Redesigning a minibinder against a helix-turn-helix transcriptional regulator

Our target was a helix-turn-helix transcriptional regulator from Nocardiaceae.

This was its sequence: MSRPVRSAVQYLERNAGTRPTLTGAAAEAHLSPSRLTHLFTQEVGIPFRRYGLWVRLRAVAEHVAAGSDLTRAAVAAGFSDSAHLSRVFKRNFGLTPSALLGMTVDSDAWPTGGPTGADPA

And this was the starting binder: SNKEDMEVFLEFLEVALSKYPKSKEVEELLDQMKEVAREFIANKNPTEEDFKKAIKKLKKLFKKALKLAKKEKKEKEKEQ

Structure prediction before any mutation:
């Protein structure tokens, strides 16, 4: 992994909670945003924005493990709110993070959508 | 990628279980969950179907581990 790409990875990991940007990472790597995007995908194997999302999701898990509630963890990890986190998580895994974690708090069941959970098609 | 999503999902499952005692049986189920994720990540050309299958396997193992961990927690509380 080249120095510019290593710098960009470290930038993303260091700045998870402060909403890192491609422009900021490119500045630290001394590259144009376009050049960083290309080089990052080539060397890391996934797009810069996708890697940043993964770092934020991991940070949520770490904050929850340390005792934070999901709303605080989402904001601390750089999501705009817990609804944003929930949409991303549900799209990828088929349930919300609150549903998953709620099973372990004081409930034996998935906290699913209530009796009105009909999905518009 | 789906590989990074798999890693994150496993991490959330681990966090969800971390509040319960880790008996040998619960740890064995957690190890099986880790193996499911590892096999998916090692796949050179994973399909969307491969990802869905792996997620389904993880959910099934997680439900077993959680049910067991909750049962063991209740039994420990009775001893106290």
């Amino acid at each position: 992994m080249s120095r510019p790409v290593r710098s960009a990875v470290q930038y993303l990991e260091r700045n998870a909670g402060t909403r890192p940007t491609l422009t900021g990472a490119a500045a630290e790597a001394h590259l144009s945003p376009s050049r960083l995007t290309h080089l990052f995908t080539q060397e890391v194997g996934i797009p810069f924005r996708r890697y940043g999302l993964w770092v934020r999701l991991r940070a949520v898990a770490e904050h929850v493990a340390a005792g934070s509630d999901l709303t605080r963890a989402a904001v601390a990890a750089g999501f705009s709110d817990s609804a944003h986190l929930s949409r991303v998580f549900k799209r990828n895994f088929g349930l919300t993070p609150s549903a998953l974690l709620g099973m372990t708090v004081d409930s034996d069941a998935w906290p699913t959508g209530g009796p009105t959970g009909a999905d518009p098609a | 990628s789906n590989k990074e999503d798999m890693e994150v999902f496993l991490e959330f499952l681990e966090v969800a279980l971390s509040k319960y005692p880790k008996s040998k049986e619960v740890e064995e189920l957690l190890d099986q969950m880790k193996e499911v994720a590892r096999e998916f990540i090692a796949n050179k050309n994973p399909t969307e179907e491969d990802f869905k299958k792996a997620i389904k396997k993880l959910k099934k193992l997680f439900k077993k581990a959680l049910k067991l961990a909750k049962k063991e927690k209740k039994e420990k509380e009775k001893e106290q």

Every structure and outcome here was predicted by computer, and none was tested at the bench.

Round 1. We began with Leu13Lys, in the binder's first helix, and predicted affinity fell. Leucine had rested against the target's Leu100, whereas the lysine variant could not be placed on the target with confidence. Presumably a charged side chain made a poor partner for that greasy neighbour. The starting design remained the incumbent, our best so far.

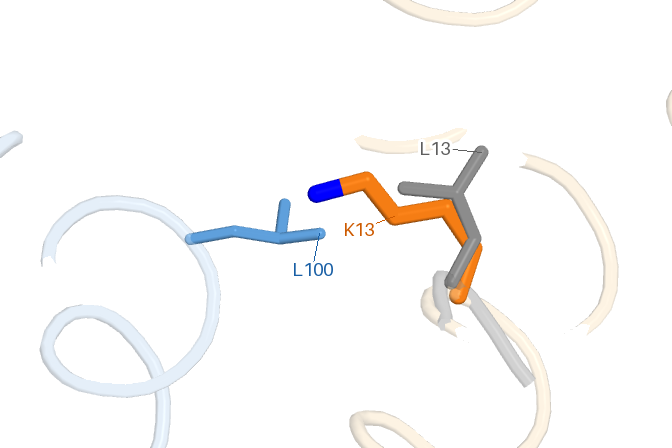
Leu13Lys beside target Leu100, with the variant laid onto the earlier pose, the old side chain in gray, the new one in orange and the target in blue. The close-ups each come from a single predicted structure, whose polar contacts are dashed; the text goes by what most predictions agree on, which may be fewer bonds.

Round 2. Lys70His, in the third helix, left predicted affinity about level. Lysine had formed a salt bridge with the target's Asp108 and a hydrogen bond to its Met103 backbone; histidine lay against target Val105 instead. The pose shifted too: binder Phe9 exchanged target Leu95 for Trp110, while binder Ala16 and Ile55 reached target Leu101 and Pro115, respectively. Gains and losses may have cancelled, and Lys70 stayed.

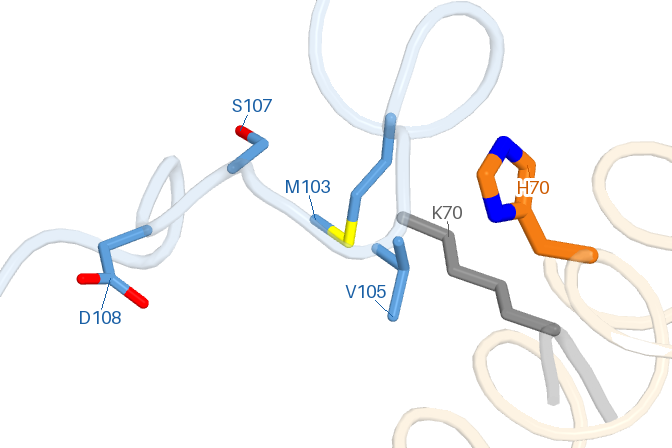
Lys70His with target residues Met103, Val105, Ser107 and Asp108.

Round 3. With Phe62Glu, also in the third helix, predicted affinity dropped. The phenylalanine had touched the target's Leu100 and Met103, and no reliable pose emerged with glutamate. A likely reason was the cost of drawing a negative charge out of water and setting it among nonpolar side chains. The incumbent stood.

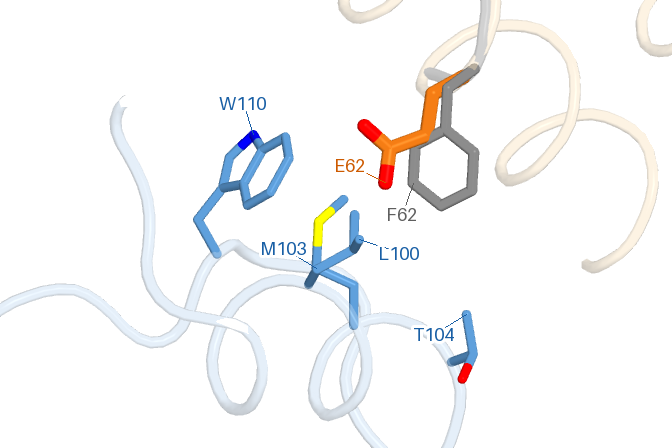
Phe62Glu, laid onto the earlier pose, with target Leu100, Met103, Thr104 and Trp110.

Round 4. Next came Ala16Leu, in the first helix, and predicted affinity rose sharply. Alanine had only grazed the target's Leu101 and Thr104, but leucine settled against its Ala61, Val64 and Trp110. The pose moved, giving binder Glu4 a salt bridge to target Arg50 and binder Val15 a contact with target Glu62, while binder Leu66 and Lys70 let go of target Met103. The larger nonpolar side chain probably filled space that a methyl group had left open. This design became the incumbent.

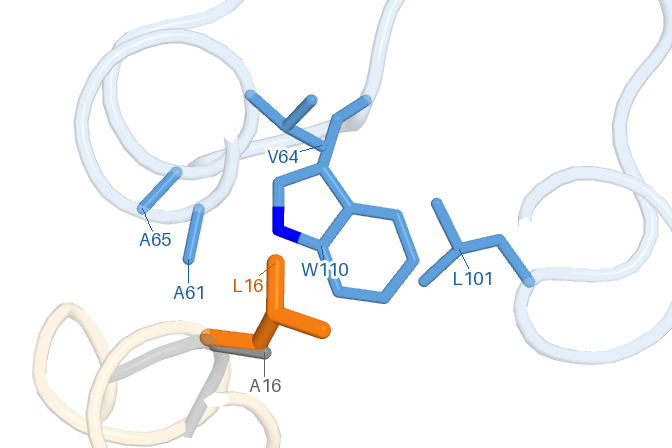
Ala16Leu, with the old binder laid onto the new pose, among target Ala61, Val64, Ala65, Leu101 and Trp110.

Round 5. Back in the third helix, Phe62His made little difference to predicted affinity. In the incumbent, phenylalanine lay against the target's Leu100, Leu101 and Trp110, while histidine held no lasting contact. So those contacts appeared dispensable, at least with Leu16 present, and glutamate's earlier trouble may have come from its charge. Phe62 was retained.

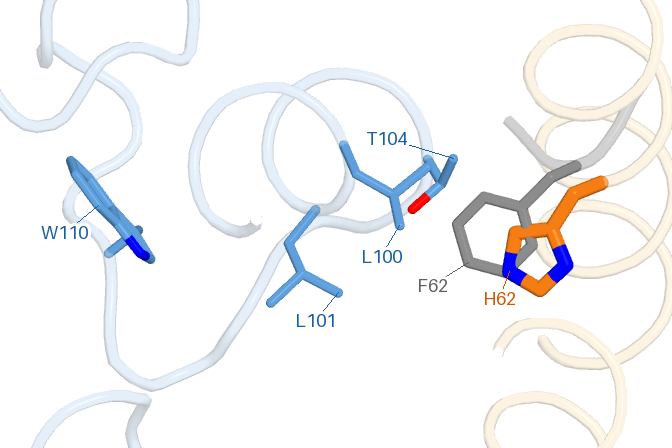
Phe62His alongside target Leu100, Leu101, Thr104 and Trp110.

Round 6. Leu13Ile, in the first helix, also left predicted affinity essentially unchanged. Isoleucine met the target's Leu100 just as leucine had. Taken with the lysine result, this suggested that nonpolar character mattered more here than exactly where the side chain branched. The incumbent kept its leucine.

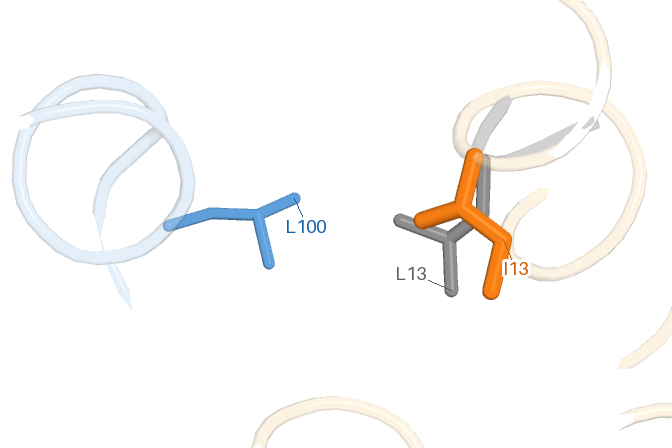
Leu13Ile next to target Leu100.

Round 7. The substitution Phe12Pro, within the first helix, sent predicted affinity steeply down. The phenylalanine ring had nestled among the target's Leu57, Val60, Ala61, Phe89 and Leu100; with proline, the binder's placement became uncertain. Proline lacks both that reach and the backbone hydrogen that a helix uses to hold itself together, so lost packing and a distorted helix could both have contributed. It was discarded.

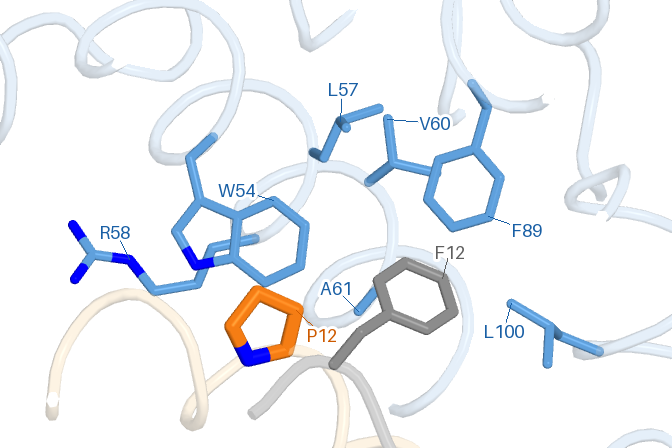
Phe12Pro amid target Trp54, Leu57, Arg58, Val60, Ala61, Phe89 and Leu100.

Round 8. At the same position came Phe12Met, and predicted affinity fell, though less severely. Methionine kept the target's Leu57, Ala61 and Phe89 and added Phe93, but missed Val60 and Leu100. Binder Phe9 also parted from target Leu95. Since methionine is nonpolar and comfortable in a helix, the pocket seemed to prefer the broad, rigid shape of the ring. Phe12 stayed.

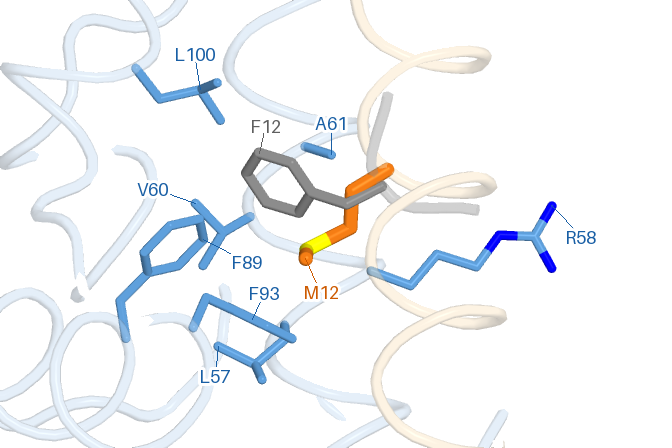
Phe12Met with target Leu57, Arg58, Val60, Ala61, Phe89, Phe93 and Leu100.

Round 9. This round paired Glu4Asn, in the first helix, with Glu77Tyr, in the third, and predicted affinity held steady. Glu4 had touched the target's Ile46 and formed a salt bridge with its Arg50; asparagine leaned on target Trp54 instead. Binder Glu11 moved its packing from target Trp54 to Arg58, and position 77 made no consistent contact in either form. The Glu4 salt bridge therefore looked replaceable, although it was not tested alone. Neither substitution was kept.

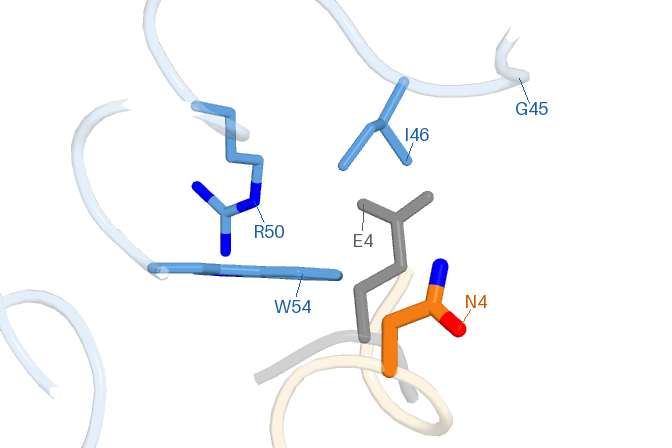
Glu4Asn near target Gly45, Ile46, Arg50 and Trp54.

Round 10. After Val8Met, in the first helix, predicted affinity rose. Methionine had the same target partners as valine, Trp54 and Phe93, while binder Glu7 newly met target Trp54 and binder Glu11 packed against target Arg58. A longer, flexible side chain may have fitted the aromatic rings better, and methionine generally suits a helix better than valine does, but the contacts did not settle the cause. Met8 joined Leu16 in the incumbent.

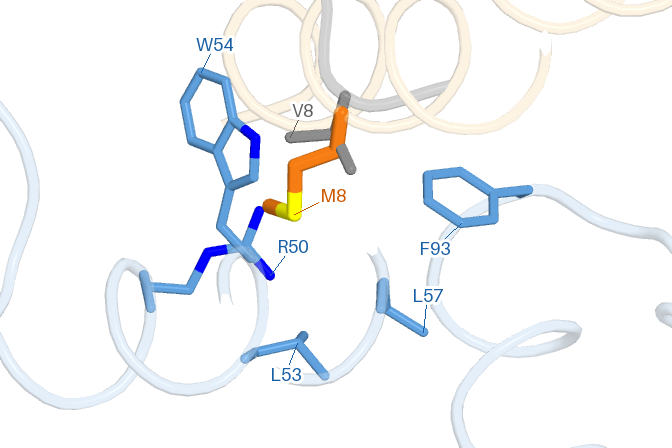
Val8Met among target Arg50, Leu53, Trp54, Leu57 and Phe93.

Round 11. Leu66Ile and Lys70Arg arrived together in the third helix, with no appreciable change in predicted affinity. Isoleucine preserved leucine's contact with the target's Trp110. Arginine lay against target Trp110 and Pro111, where lysine had merely brushed the proline. Extra contact in this region brought no evident benefit, and the incumbent stayed.

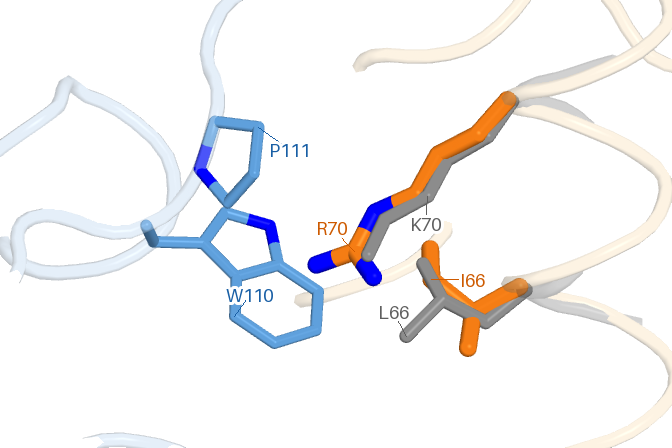
Lys70Arg and Leu66Ile with target Trp110 and Pro111.

Round 12. Further along that helix, Lys73Arg left predicted affinity about where it was. Lysine had skimmed the target's Thr112, and arginine skimmed both that residue and Gly113. Exchanging one positive side chain for another at the fringe of the interface probably altered too little to matter, and it was not adopted.

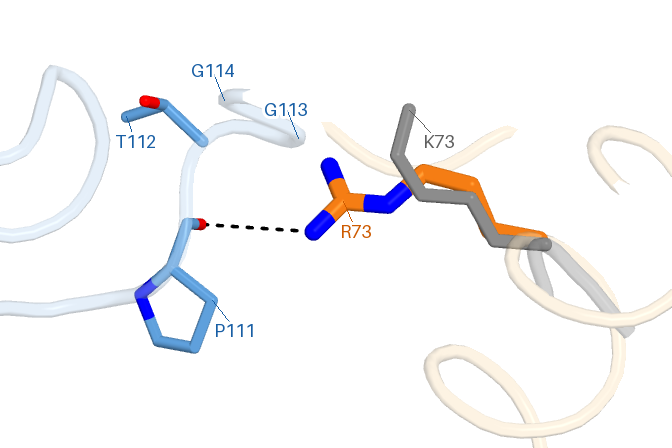
Lys73Arg beside target Pro111, Thr112, Gly113 and Gly114.

Round 13. Leu66Ile then appeared on its own, and predicted affinity was again flat. Both side chains rested on the target's Trp110, which apparently accepted either shape. This also argued against the two substitutions of round 11 having masked opposing effects. Leu66 remained.

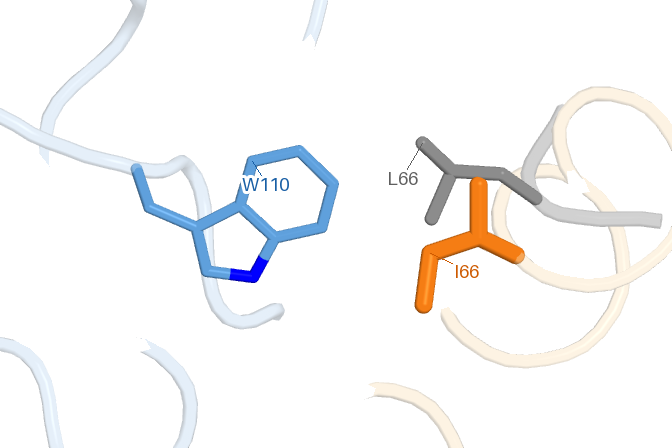
Leu66Ile next to target Trp110.

Round 14. Shortening the same side chain, with Leu66Val, neither raised nor lowered predicted affinity noticeably. Valine touched the target's Thr104 in place of Trp110. That a change of partner mattered so little suggested that position 66 bore little of the load. The incumbent was unchanged.

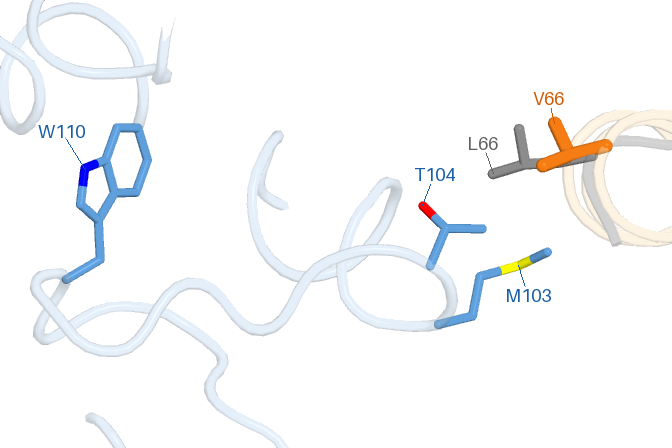
Leu66Val with target Met103, Thr104 and Trp110.

Round 15. Glu7Asn took us back to the first helix, and predicted affinity stayed much the same. The shorter, neutral asparagine lay against the target's Trp54, as glutamate had, so this contact did not seem to need a negative charge. Glu7 was retained.

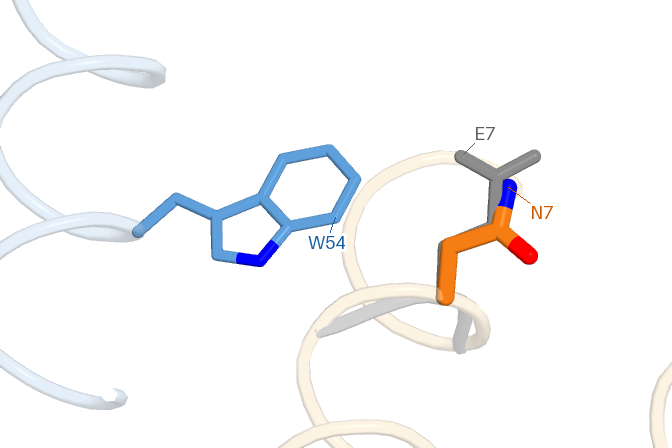
Glu7Asn beside target Trp54.

Round 16. When Glu7Gln and Met8Ile were combined in the first helix, predicted affinity fell. Glutamine did not maintain glutamate's contact with target Trp54, although isoleucine, like methionine, touched target Trp54 and Phe93. Binder Glu11 lost both its packing and its salt bridge with target Arg58. Isoleucine branches close to the backbone, as valine does, and may have undone the benefit of methionine, but neither substitution could be blamed alone. Both were dropped.

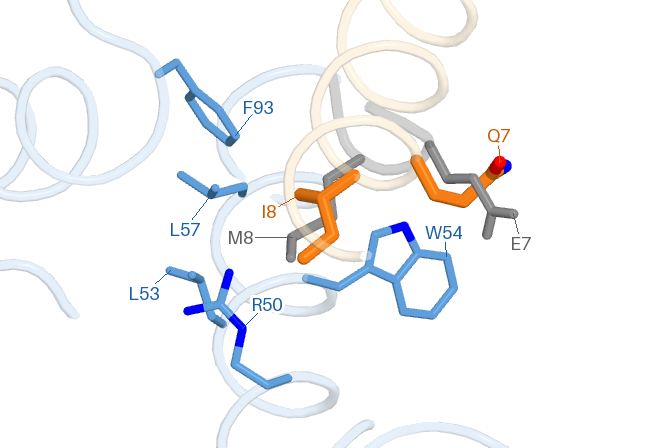
Met8Ile and Glu7Gln with target Arg50, Leu53, Trp54, Leu57 and Phe93.

Round 17. Glu11Asp, in the first helix, came with Lys19Pro, in the loop after it, and predicted affinity rose. Aspartate kept the hydrogen bond and packing with target Trp54 and the salt bridge with target Arg58, though it no longer packed against that arginine. Proline touched target Ala65, as lysine had, and binder Met8 gained a contact with target Arg50. Perhaps a shorter acid and a stiffer loop had less freedom to lose on binding, but their contributions could not be separated. Both were carried forward.

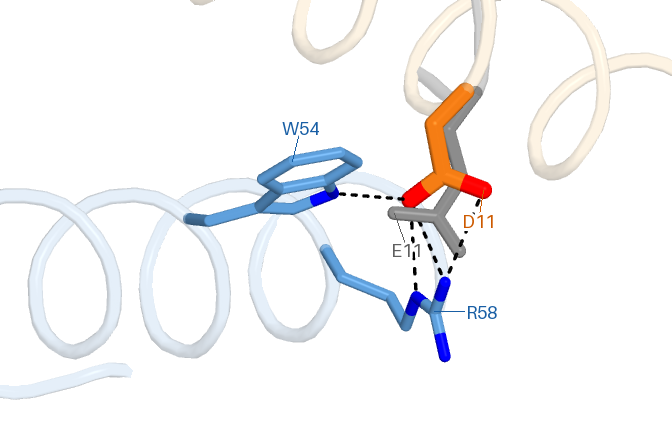
Glu11Asp with target Trp54 and Arg58.

That last incumbent was the best design overall. It carried Val8Met, Glu11Asp, Ala16Leu and Lys19Pro, its interface was modelled with confidence, and its predicted affinity stood far above that of the starting binder.

This was its sequence: SNKEDMEMFLDFLEVLLSPYPKSKEVEELLDQMKEVAREFIANKNPTEEDFKKAIKKLKKLFKKALKLAKKEKKEKEKEQ

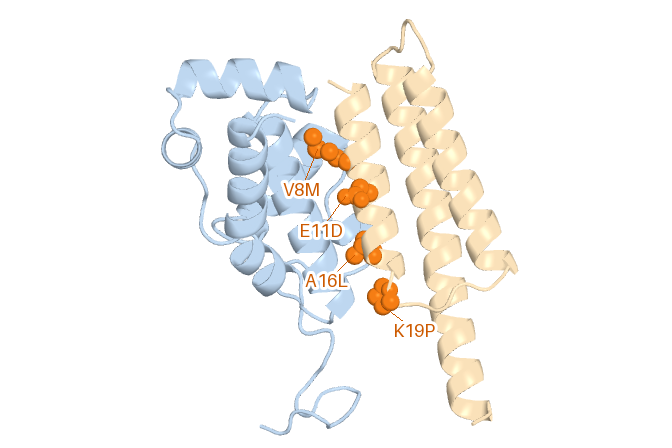
The whole final complex, with the target in pale blue, the binder in pale orange and the side chains that differ from the start as orange spheres.

So what did this target want from a binder? Above all, the predictions favored a well-filled nonpolar face on the first helix. At position 12 they preferred phenylalanine, seated among the target's Leu57, Val60, Ala61, Phe89 and Leu100. Leucine at 16 gave the largest gain and ended up against target Ala61, Val64 and Leu101. Methionine outperformed valine at 8, beside target Trp54 and Phe93, and either leucine or isoleucine served at 13, against target Leu100. Binder Phe9 and Val15 completed this face, although neither was varied.

Along the edge, the favored design set acids against the target's arginines: binder Glu4 and Asp5 with Arg50, and binder Asp11 with Arg58. Of these, Glu4 looked replaceable, Asp5 went untested, and Asp11 was tried only together with Pro19. The third helix was more forgiving, accepting histidine at 62 and the substitutions tried at 66, 70 and 73 without clear gain or loss.

What the predictions disfavored was a charge facing the nonpolar patch around target Leu100, as with lysine at binder position 13 or glutamate at 62. They also went against the pairing of Gln7 with Ile8, and against giving up the ring of Phe12, most strongly when proline took its place.